The starting design was a nanobody (VHH) modelled against a bacterial DUF5655 domain-containing protein, with all three CDRs resting on a face made mostly of β-strands.

Target sequence: MIEDYLDGEIQELVVCHIISSFEVVKRECGEDDGYLRIKCMVSNGDILEFAEYIRIIKNMVHLETYSFHWQVATGKLLRRWDNVKHHKNVATYPYHLHLSDDEVIDSEPMNLKKVLAEIGKVLQIQKSEEKR

Starting nanobody: EVQLVESGGGLVQAGGSLRLSCAASGFTVSSMIMDWYRQAPGKQRVVVASILPRGSTNYSNSVKGRFTISRDNAKNTVYLQMNSLKPEDTAVYYCAADDPFALGFDDYLYWGQGTQVTVSS

Computed backbone of the complex, before any changes:
């Protein structure tokens, strides 16, 4: 169940056309929890690094904690989706979208499929604006 | 500040046992994924054991059945019990903390300074 979930996410990256390559930084499978950290190269040269902590609750896999960090190659943050408790306690629980190092707004719960879809939308809009 | 201090390394004969300790400060060991890595001379540093926040453990195939990772939350300390030691276990052993809850990418992985384990035949 944990292994199948983590392998399924890796397969999503394999088939995703906006991901040109990725490195599995850490993959840990426990009996009732798991952890995955992956660094991806986006097709336009951007970087997506994400980490996920998952649990089995009532015989179902839940994505309990996540961070999806999308940046340009030079390090500038484009977007980060997380539900991580901040040390400064600066935002409401539990779901956040960071638009810059200092700008945080509420977000719906996210997962890898949703993040990849959002990146795809942004990249498509950028291509349309560049052709103008 | 996050600090990890390893101890318990040394010289041991093949077939012997050794227990490594990793004392943590600046965070609670049950809040992170805690790992033991090792680096043999001329090789890359590789993970050998991990303990997840809920207590699940994982091991590399080379140490499975011989090594046991554990933690004592009251002492904020992680242990690596190494039994049936082999010369190929000779390496510097590092305690690491992986914070899946860190903001951004900059400070998600913390390392100790390492402790030498030497297994003689």
């Amino acid at each position: 169940m944990i292994e199948d979930y983590l392998d399924g996410e890796i397969q999503e990256l394999v088939v995703c056309h906006i991901i040109s390559s990725f490195e599995v930084v850490k993959r840990e499978c426990g009996e009732d929890d798991g952890y995955l950290r992956i660094k991806c190269m986006v097709s336009n040269g951007d970087i997506l690094e994400f980490a996920e902590y998952i649990r089995i609750i009532k015989n179902m896999v839940h994505l309990e904690t996540y961070s999806f960090h999308w940046q340009v190659a030079t390090g500038k943050l484009l977007r980060r989706w997380d539900n991580v408790k901040h040390h400064k306690n600066v935002a409401t629980y539990p779901y956040h979208l960071h638009l810059s190092d200092d700008e945080v707004i509420d977000s719906e719960p996210m997962n890898l499929k949703k993040v990849l879809a959002e990146i795809g939308k942004v990249l498509q809009i950028q291509k349309s604006e560049e052709k103008r | 500040e996050v600090q990890l201090v390893e101890s318990g390394g040394g010289l041991v004969q093949a077939g012997g046992s050794l227990r490594l300790s990793c004392a943590a400060s600046g965070f609670t060991v049950s809040s992170m994924i805690m790992d033991w890595y090792r680096q043999a001379p001329g090789k890359q540093r590789v993970v050998v054991a991990s303990i997840l926040p809920r207590g699940s453990t994982n091991y590399s195939n080379s140490v499975k059945g011989r090594f046991t990772i554990s933690r004592d939350n009251a002492k904020n300390t992680v242990y690596l019990q190494m039994n049936s030691l082999k010369p190929e276990d000779t390496a510097v052993y590092y305690c690491a903390a992986d914070d899946p809850f860190a903001l951004g990418f900059d400070d998600y992985l913390y390392w100790g300074q390492g402790t030498q384990v030497t297994v003689s035949s």

Numbering runs sequentially along each chain rather than by an antibody scheme. In CDR1, I33 lay against target Y35, and D35 formed a salt bridge with target K26. CDR2 covered target E28, D33, Y53 and R55, while CDR3 reached from target K26 and R37 across to V84 and H86. All structures and binding effects described here were computed, and none was measured. Each mutant was compared with its parent, the best design up to that point.

The first mutant, P53D/R54N, had far weaker predicted binding. In the parent's CDR2, P53 rested on target Y53, and R54 lay against target D33 and R55. The mutant could not be placed reliably, so its contacts are unknown. Losing a rigid proline and making the loop more negative beside target D32 and D33 may both have hurt.

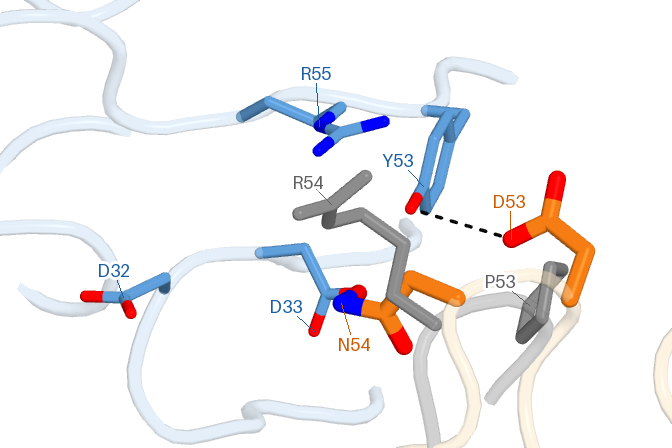
Binder swaps P53D/R54N near target D32, D33, Y53 and R55, with old side chains in gray, new ones in orange and target residues in blue. In every panel, a dashed line is a polar contact in that particular model; the discussion ignores those that don't recur across predictions.

R54K/S56R weakened predicted binding. Binder S56 had touched target G30 and hydrogen-bonded to target D33, which binder R54 also contacted. Again, no dependable pose emerged. Lysine preserved the charge at position 54, so a long arginine in the space of a serine is a plausible cause, although the two swaps were not separated.

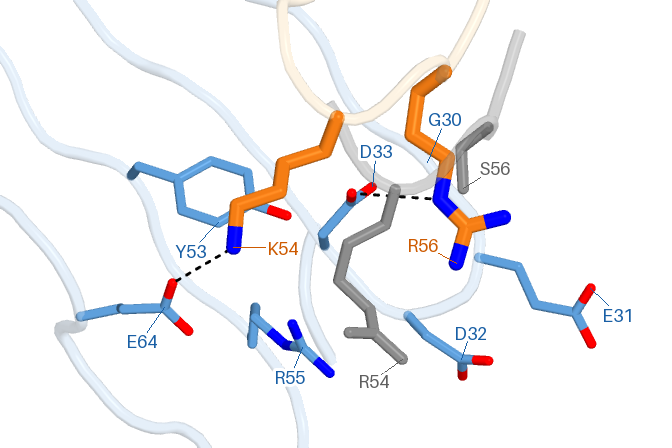
Binder swaps R54K/S56R beside the target's G30 to D33 stretch, Y53 and R55.

With P100M in CDR3, predicted binding became stronger. The proline had simply leaned on target Y35. Methionine kept that contact and added backbone hydrogen bonds to target Y35 and R37, while binder Y108 gained a contact with target V25. Proline has no amide hydrogen and restricts the main chain, so replacing it probably let the loop pair better with the target strand. This mutant became the parent.

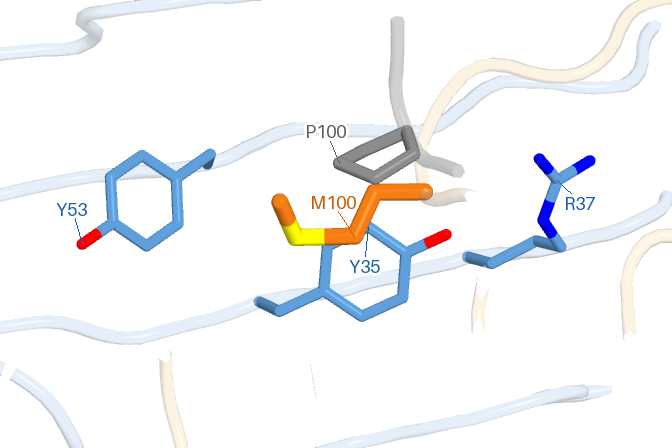
Binder swap P100M with target Y35, R37 and Y53.

D35N/L52F was predicted to bind far more weakly than the new parent. Binder D35 had formed a salt bridge with target K26, whereas the neutral asparagine found no lasting partner. At binder position 52, phenylalanine kept leucine's contacts with target E28 and D33 and added G34 and Y53, but nearby binder R54 lost its bonds to target D32 and D33. The missing charge pair, a displaced CDR2 or both could account for the result.

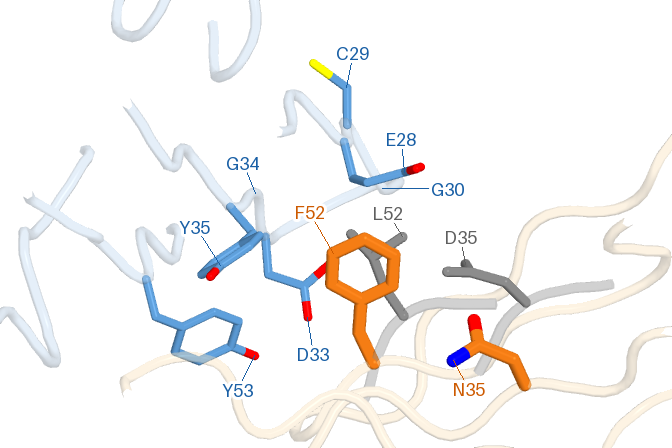
Binder swaps D35N/L52F near target E28, D33, G34 and Y53.

A102Q/F105T gave stronger predicted binding. Binder position 102 made the same backbone hydrogen bond to target R37 with either side chain. Binder F105 had lain against target I47 and Q71, while the smaller threonine only grazed target R37 and E49. Binder L103 gained a contact with target A51, but I33 and R54 of the binder lost some of theirs. These contacts did not clearly explain the improvement, and neither swap can be credited alone. Both were carried forward.

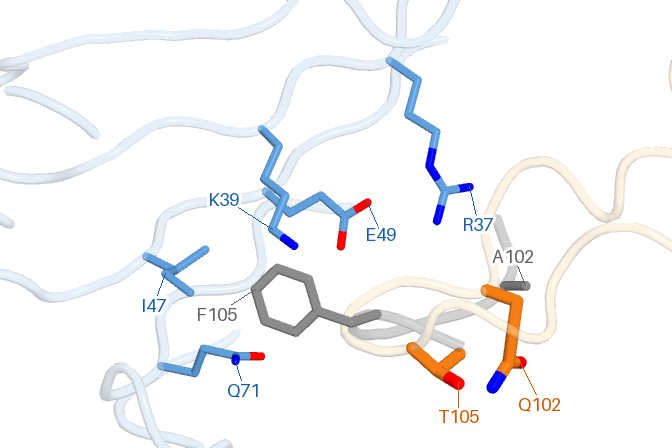
Binder swaps A102Q/F105T among target R37, K39, I47, E49 and Q71.

Predicted binding was weaker for P53V/G104A. Valine still met target Y53, and alanine kept the backbone hydrogen bond to target E49 while adding a contact with target H69. Elsewhere, binder L103 left target A51 and binder Y108 reached target V25. With so little lost, the cause may lie in loop shape, since proline and glycine each favor backbone conformations that other residues adopt less readily.

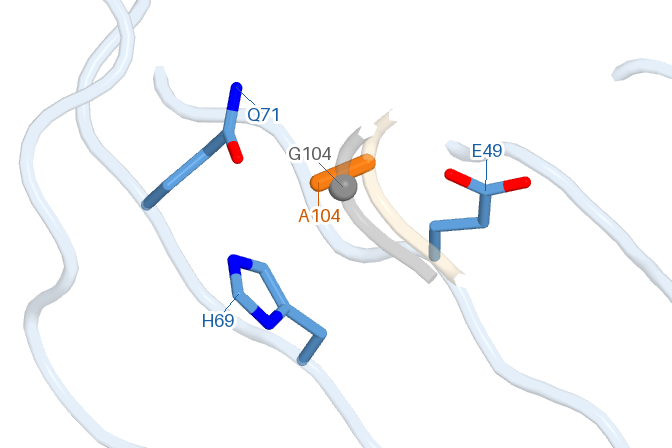
Binder swap G104A beside target E49, H69 and Q71.

The single swap N58Y left predicted binding about the same. In CDR2, N58 had hydrogen-bonded to target E28, which the tyrosine only brushed, and binder L103 lost its contact with target A51. The hydrogen bond therefore seemed dispensable, perhaps because binder S50 also engaged that glutamate. The swap was not kept.

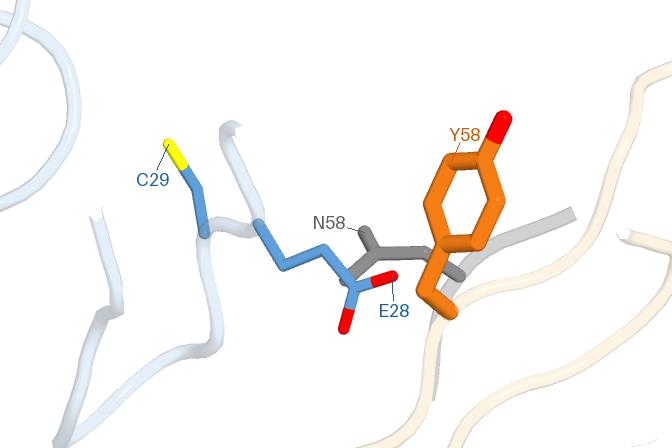
Binder swap N58Y next to target E28 and C29.

For S50N/D107N, predicted binding was stronger. In CDR2, asparagine hydrogen-bonded to target E28 as serine had, and in CDR3, position 107 had no persistent target contact before or after. Binder D35 no longer sat close to the like charge of target E28, and binder M100 gained a contact with target Y53, although binder L103 moved off target A51. Reduced repulsion may have helped, but the share of each swap is unknown. Both joined the parent.

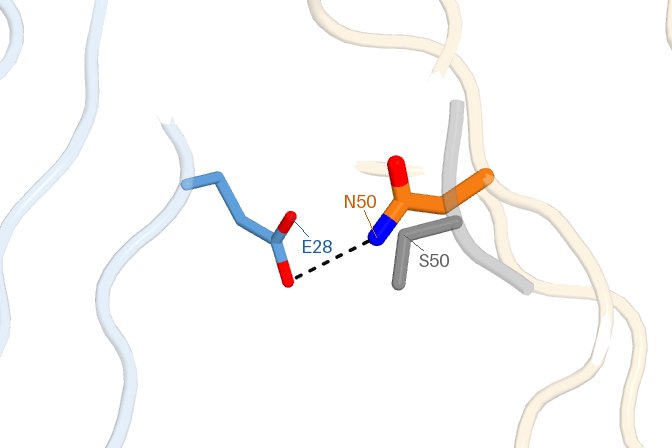
Binder swap S50N with target E28.

I33W made predicted binding far weaker. The CDR1 isoleucine had touched only target Y35, while tryptophan spread over target K26, E28 and Y35. At the same time, target E28 lost its hydrogen bond with binder N50 and its contact with binder L52. The large ring probably crowded that glutamate away from CDR2, so touching more of the target came at the expense of neighboring interactions.

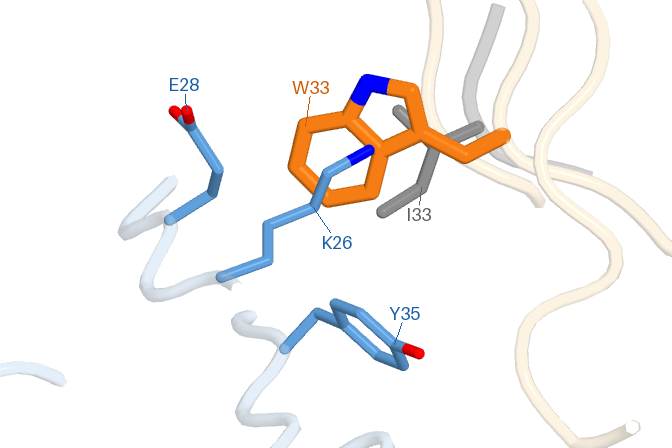
Binder swap I33W against target K26, E28 and Y35.

I33R/D106G also had far weaker predicted binding. Arginine gave up the contact with target Y35 and formed a salt bridge with target E28, but it also brought a positive charge close to target K26. Binder N50 and L52 again lost hold of target E28, and binder P53 left target Y53. Binder D106 had only skimmed target K39, and glycine made no stable contact. The resemblance to I33W suggests that a large side chain at position 33 was the main problem, though the glycine may have contributed.

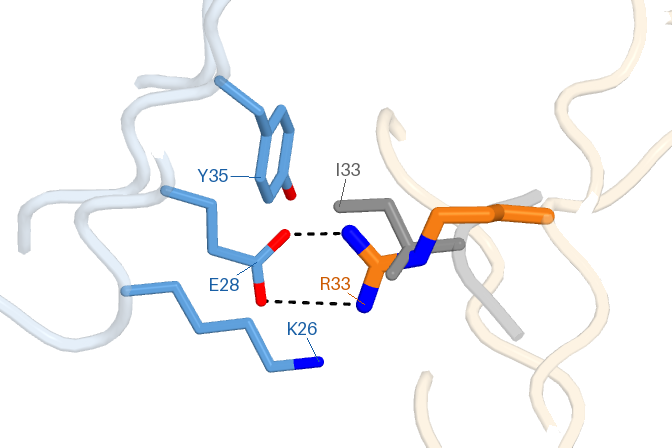
Binder swap I33R against target K26, E28 and Y35.

The pair R54W/F101V was predicted to bind far more weakly. Binder F101 had been seated across target A51, E52, Y53, T65, Y66, S67 and V84, and valine reached only S67 and V84 of that patch. Tryptophan at binder position 54 kept the backbone hydrogen bond to target Y53, added one to target D33 and removed the like charge beside target R55. The loss of the phenyl ring's broad packing is thus the likelier cause, although it was not tested alone.

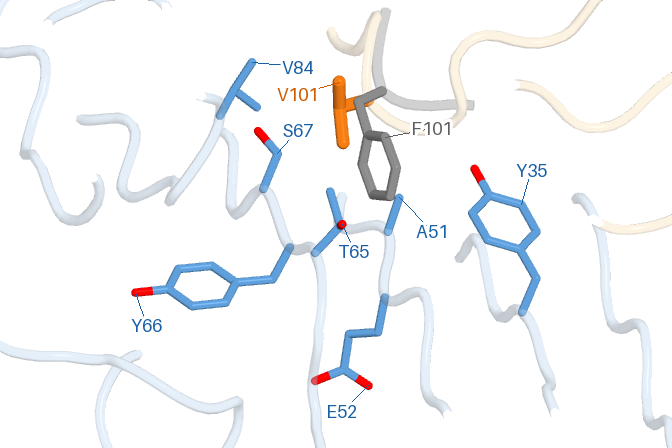
Binder swap F101V over target A51, E52, T65, Y66, S67 and V84.

R54Y/Y108Q led to weaker predicted binding. Tyrosine at position 54 looked well accommodated: it lay against target D32, D33 and R55 and hydrogen-bonded to the last, where arginine had met a like charge. In CDR3, however, Y108 had rested on target R37, and glutamine held no lasting contact. An aromatic ring is a good partner for arginine's flat, charged group, so this loss may have outweighed any gain in CDR2.

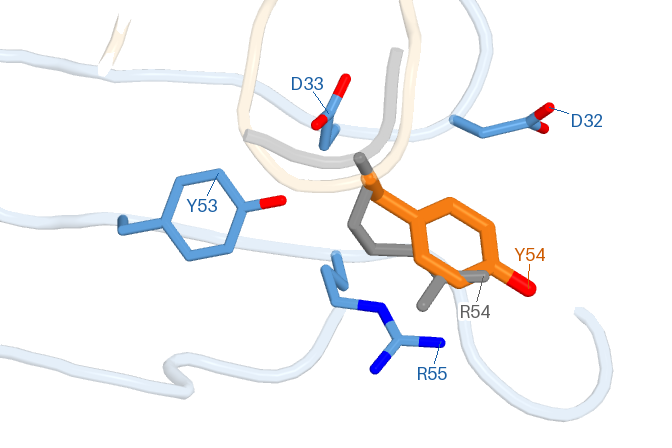
Binder swap R54Y near target D32, D33, Y53 and R55.

With D35W/Y108E, predicted binding was far weaker. Tryptophan traded the salt bridge to target K26 for a contact with target E28, and binder N58 lost its hydrogen bond to that glutamate. Binder E108 did not engage target R37 despite their opposite charges. Each swap removed an interaction that had also gone missing in an earlier weaker mutant, which supports a role for both without showing which mattered more.

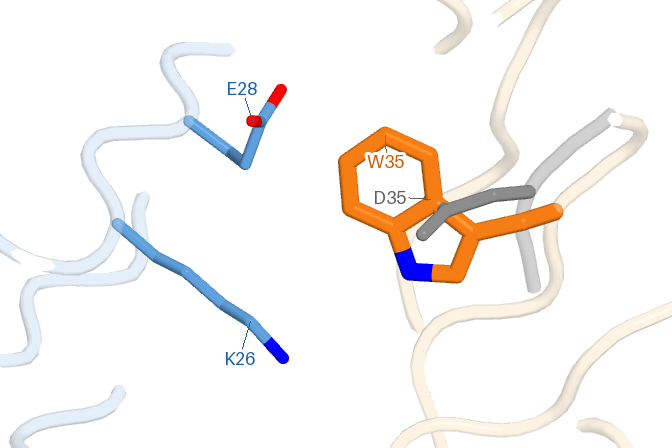
Binder swap D35W beside target K26 and E28.

D99E/F101Y weakened predicted binding. Binder D99 had made only glancing contact with target R37, and glutamate made none that persisted. Tyrosine at position 101 kept target Y53, T65 and V84 but lost A51, E52, Y66 and S67, while binder R54 gained bonds to target D32 and D33. The added hydroxyl may have kept the ring from seating fully, though an effect of D99E on the loop cannot be excluded.

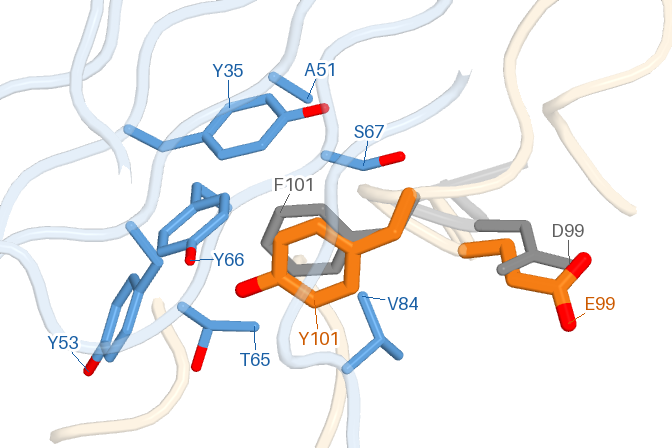
Binder swaps D99E/F101Y with target Y35, A51, Y53, T65, Y66, S67 and V84.

Predicted binding fell far below the parent's with L103H/T105S. Binder L103 had lain across target E49, F50, S67 and H69, and histidine kept only the latter two, with a hydrogen bond to S67. Serine gained a hydrogen bond to target K39. Meanwhile, binder M100 lost its backbone bond to target Y35, and binder F101 slipped off target A51 and E52. The new polar bonds apparently could not make up for looser packing through the middle of CDR3.

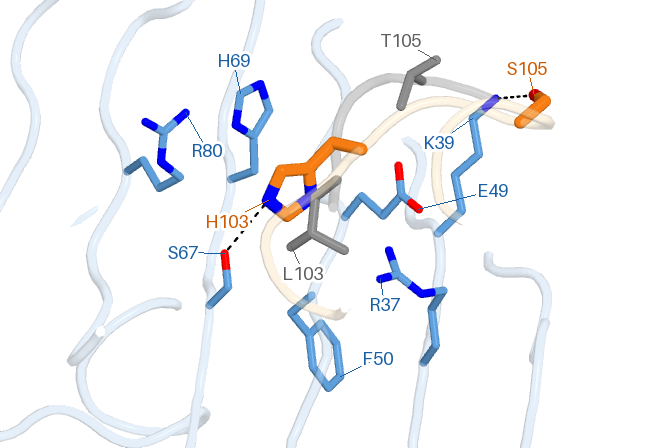
Binder swaps L103H/T105S among target K39, E49, F50, S67 and H69.

The best design of the series carried S50N/P100M/A102Q/F105T/D107N. Its predicted binding was far stronger than that of the starting design, and its interface was modelled with confidence.

Final nanobody: EVQLVESGGGLVQAGGSLRLSCAASGFTVSSMIMDWYRQAPGKQRVVVANILPRGSTNYSNSVKGRFTISRDNAKNTVYLQMNSLKPEDTAVYYCAADDMFQLGTDNYLYWGQGTQVTVSS

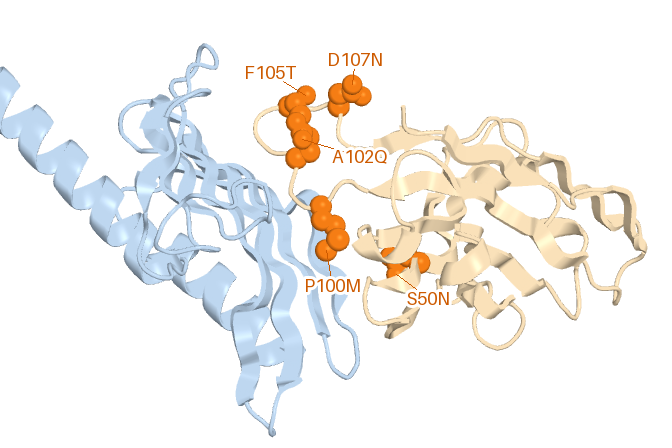
The whole final complex, with the target in pale blue, the binder in pale orange and the side chains that differ from the start as orange spheres.

Overall, the predictions favored a CDR3 that lay closely along the target's strands, with backbone hydrogen bonds from binder positions 100, 102 and 104 to target Y35, R37 and E49. Methionine in place of proline at 100 was the only improvement traced to a single swap. The broadest packing came from the hydrophobic binder residues F101, on the patch around target A51, T65 and V84, and L103, beside target F50 and H69, while the aromatic Y108 covered target R37. In the other CDRs, the predictions favored a compact hydrophobic I33 on target Y35, an acidic D35 facing target K26, a hydrogen-bonding side chain at 50 for target E28, and a CDR2 that kept L52, P53, R54 and a small, polar S56. Binder position 58 tolerated tyrosine, and position 105 did not need an aromatic ring.

The clearest thing to avoid was a bulky side chain at binder position 33. On the less certain evidence of paired swaps, the predictions also disfavored removing the charge at 35, replacing proline at 53, using smaller or more polar residues at 101, putting a polar residue at 103 and losing the ring at 108.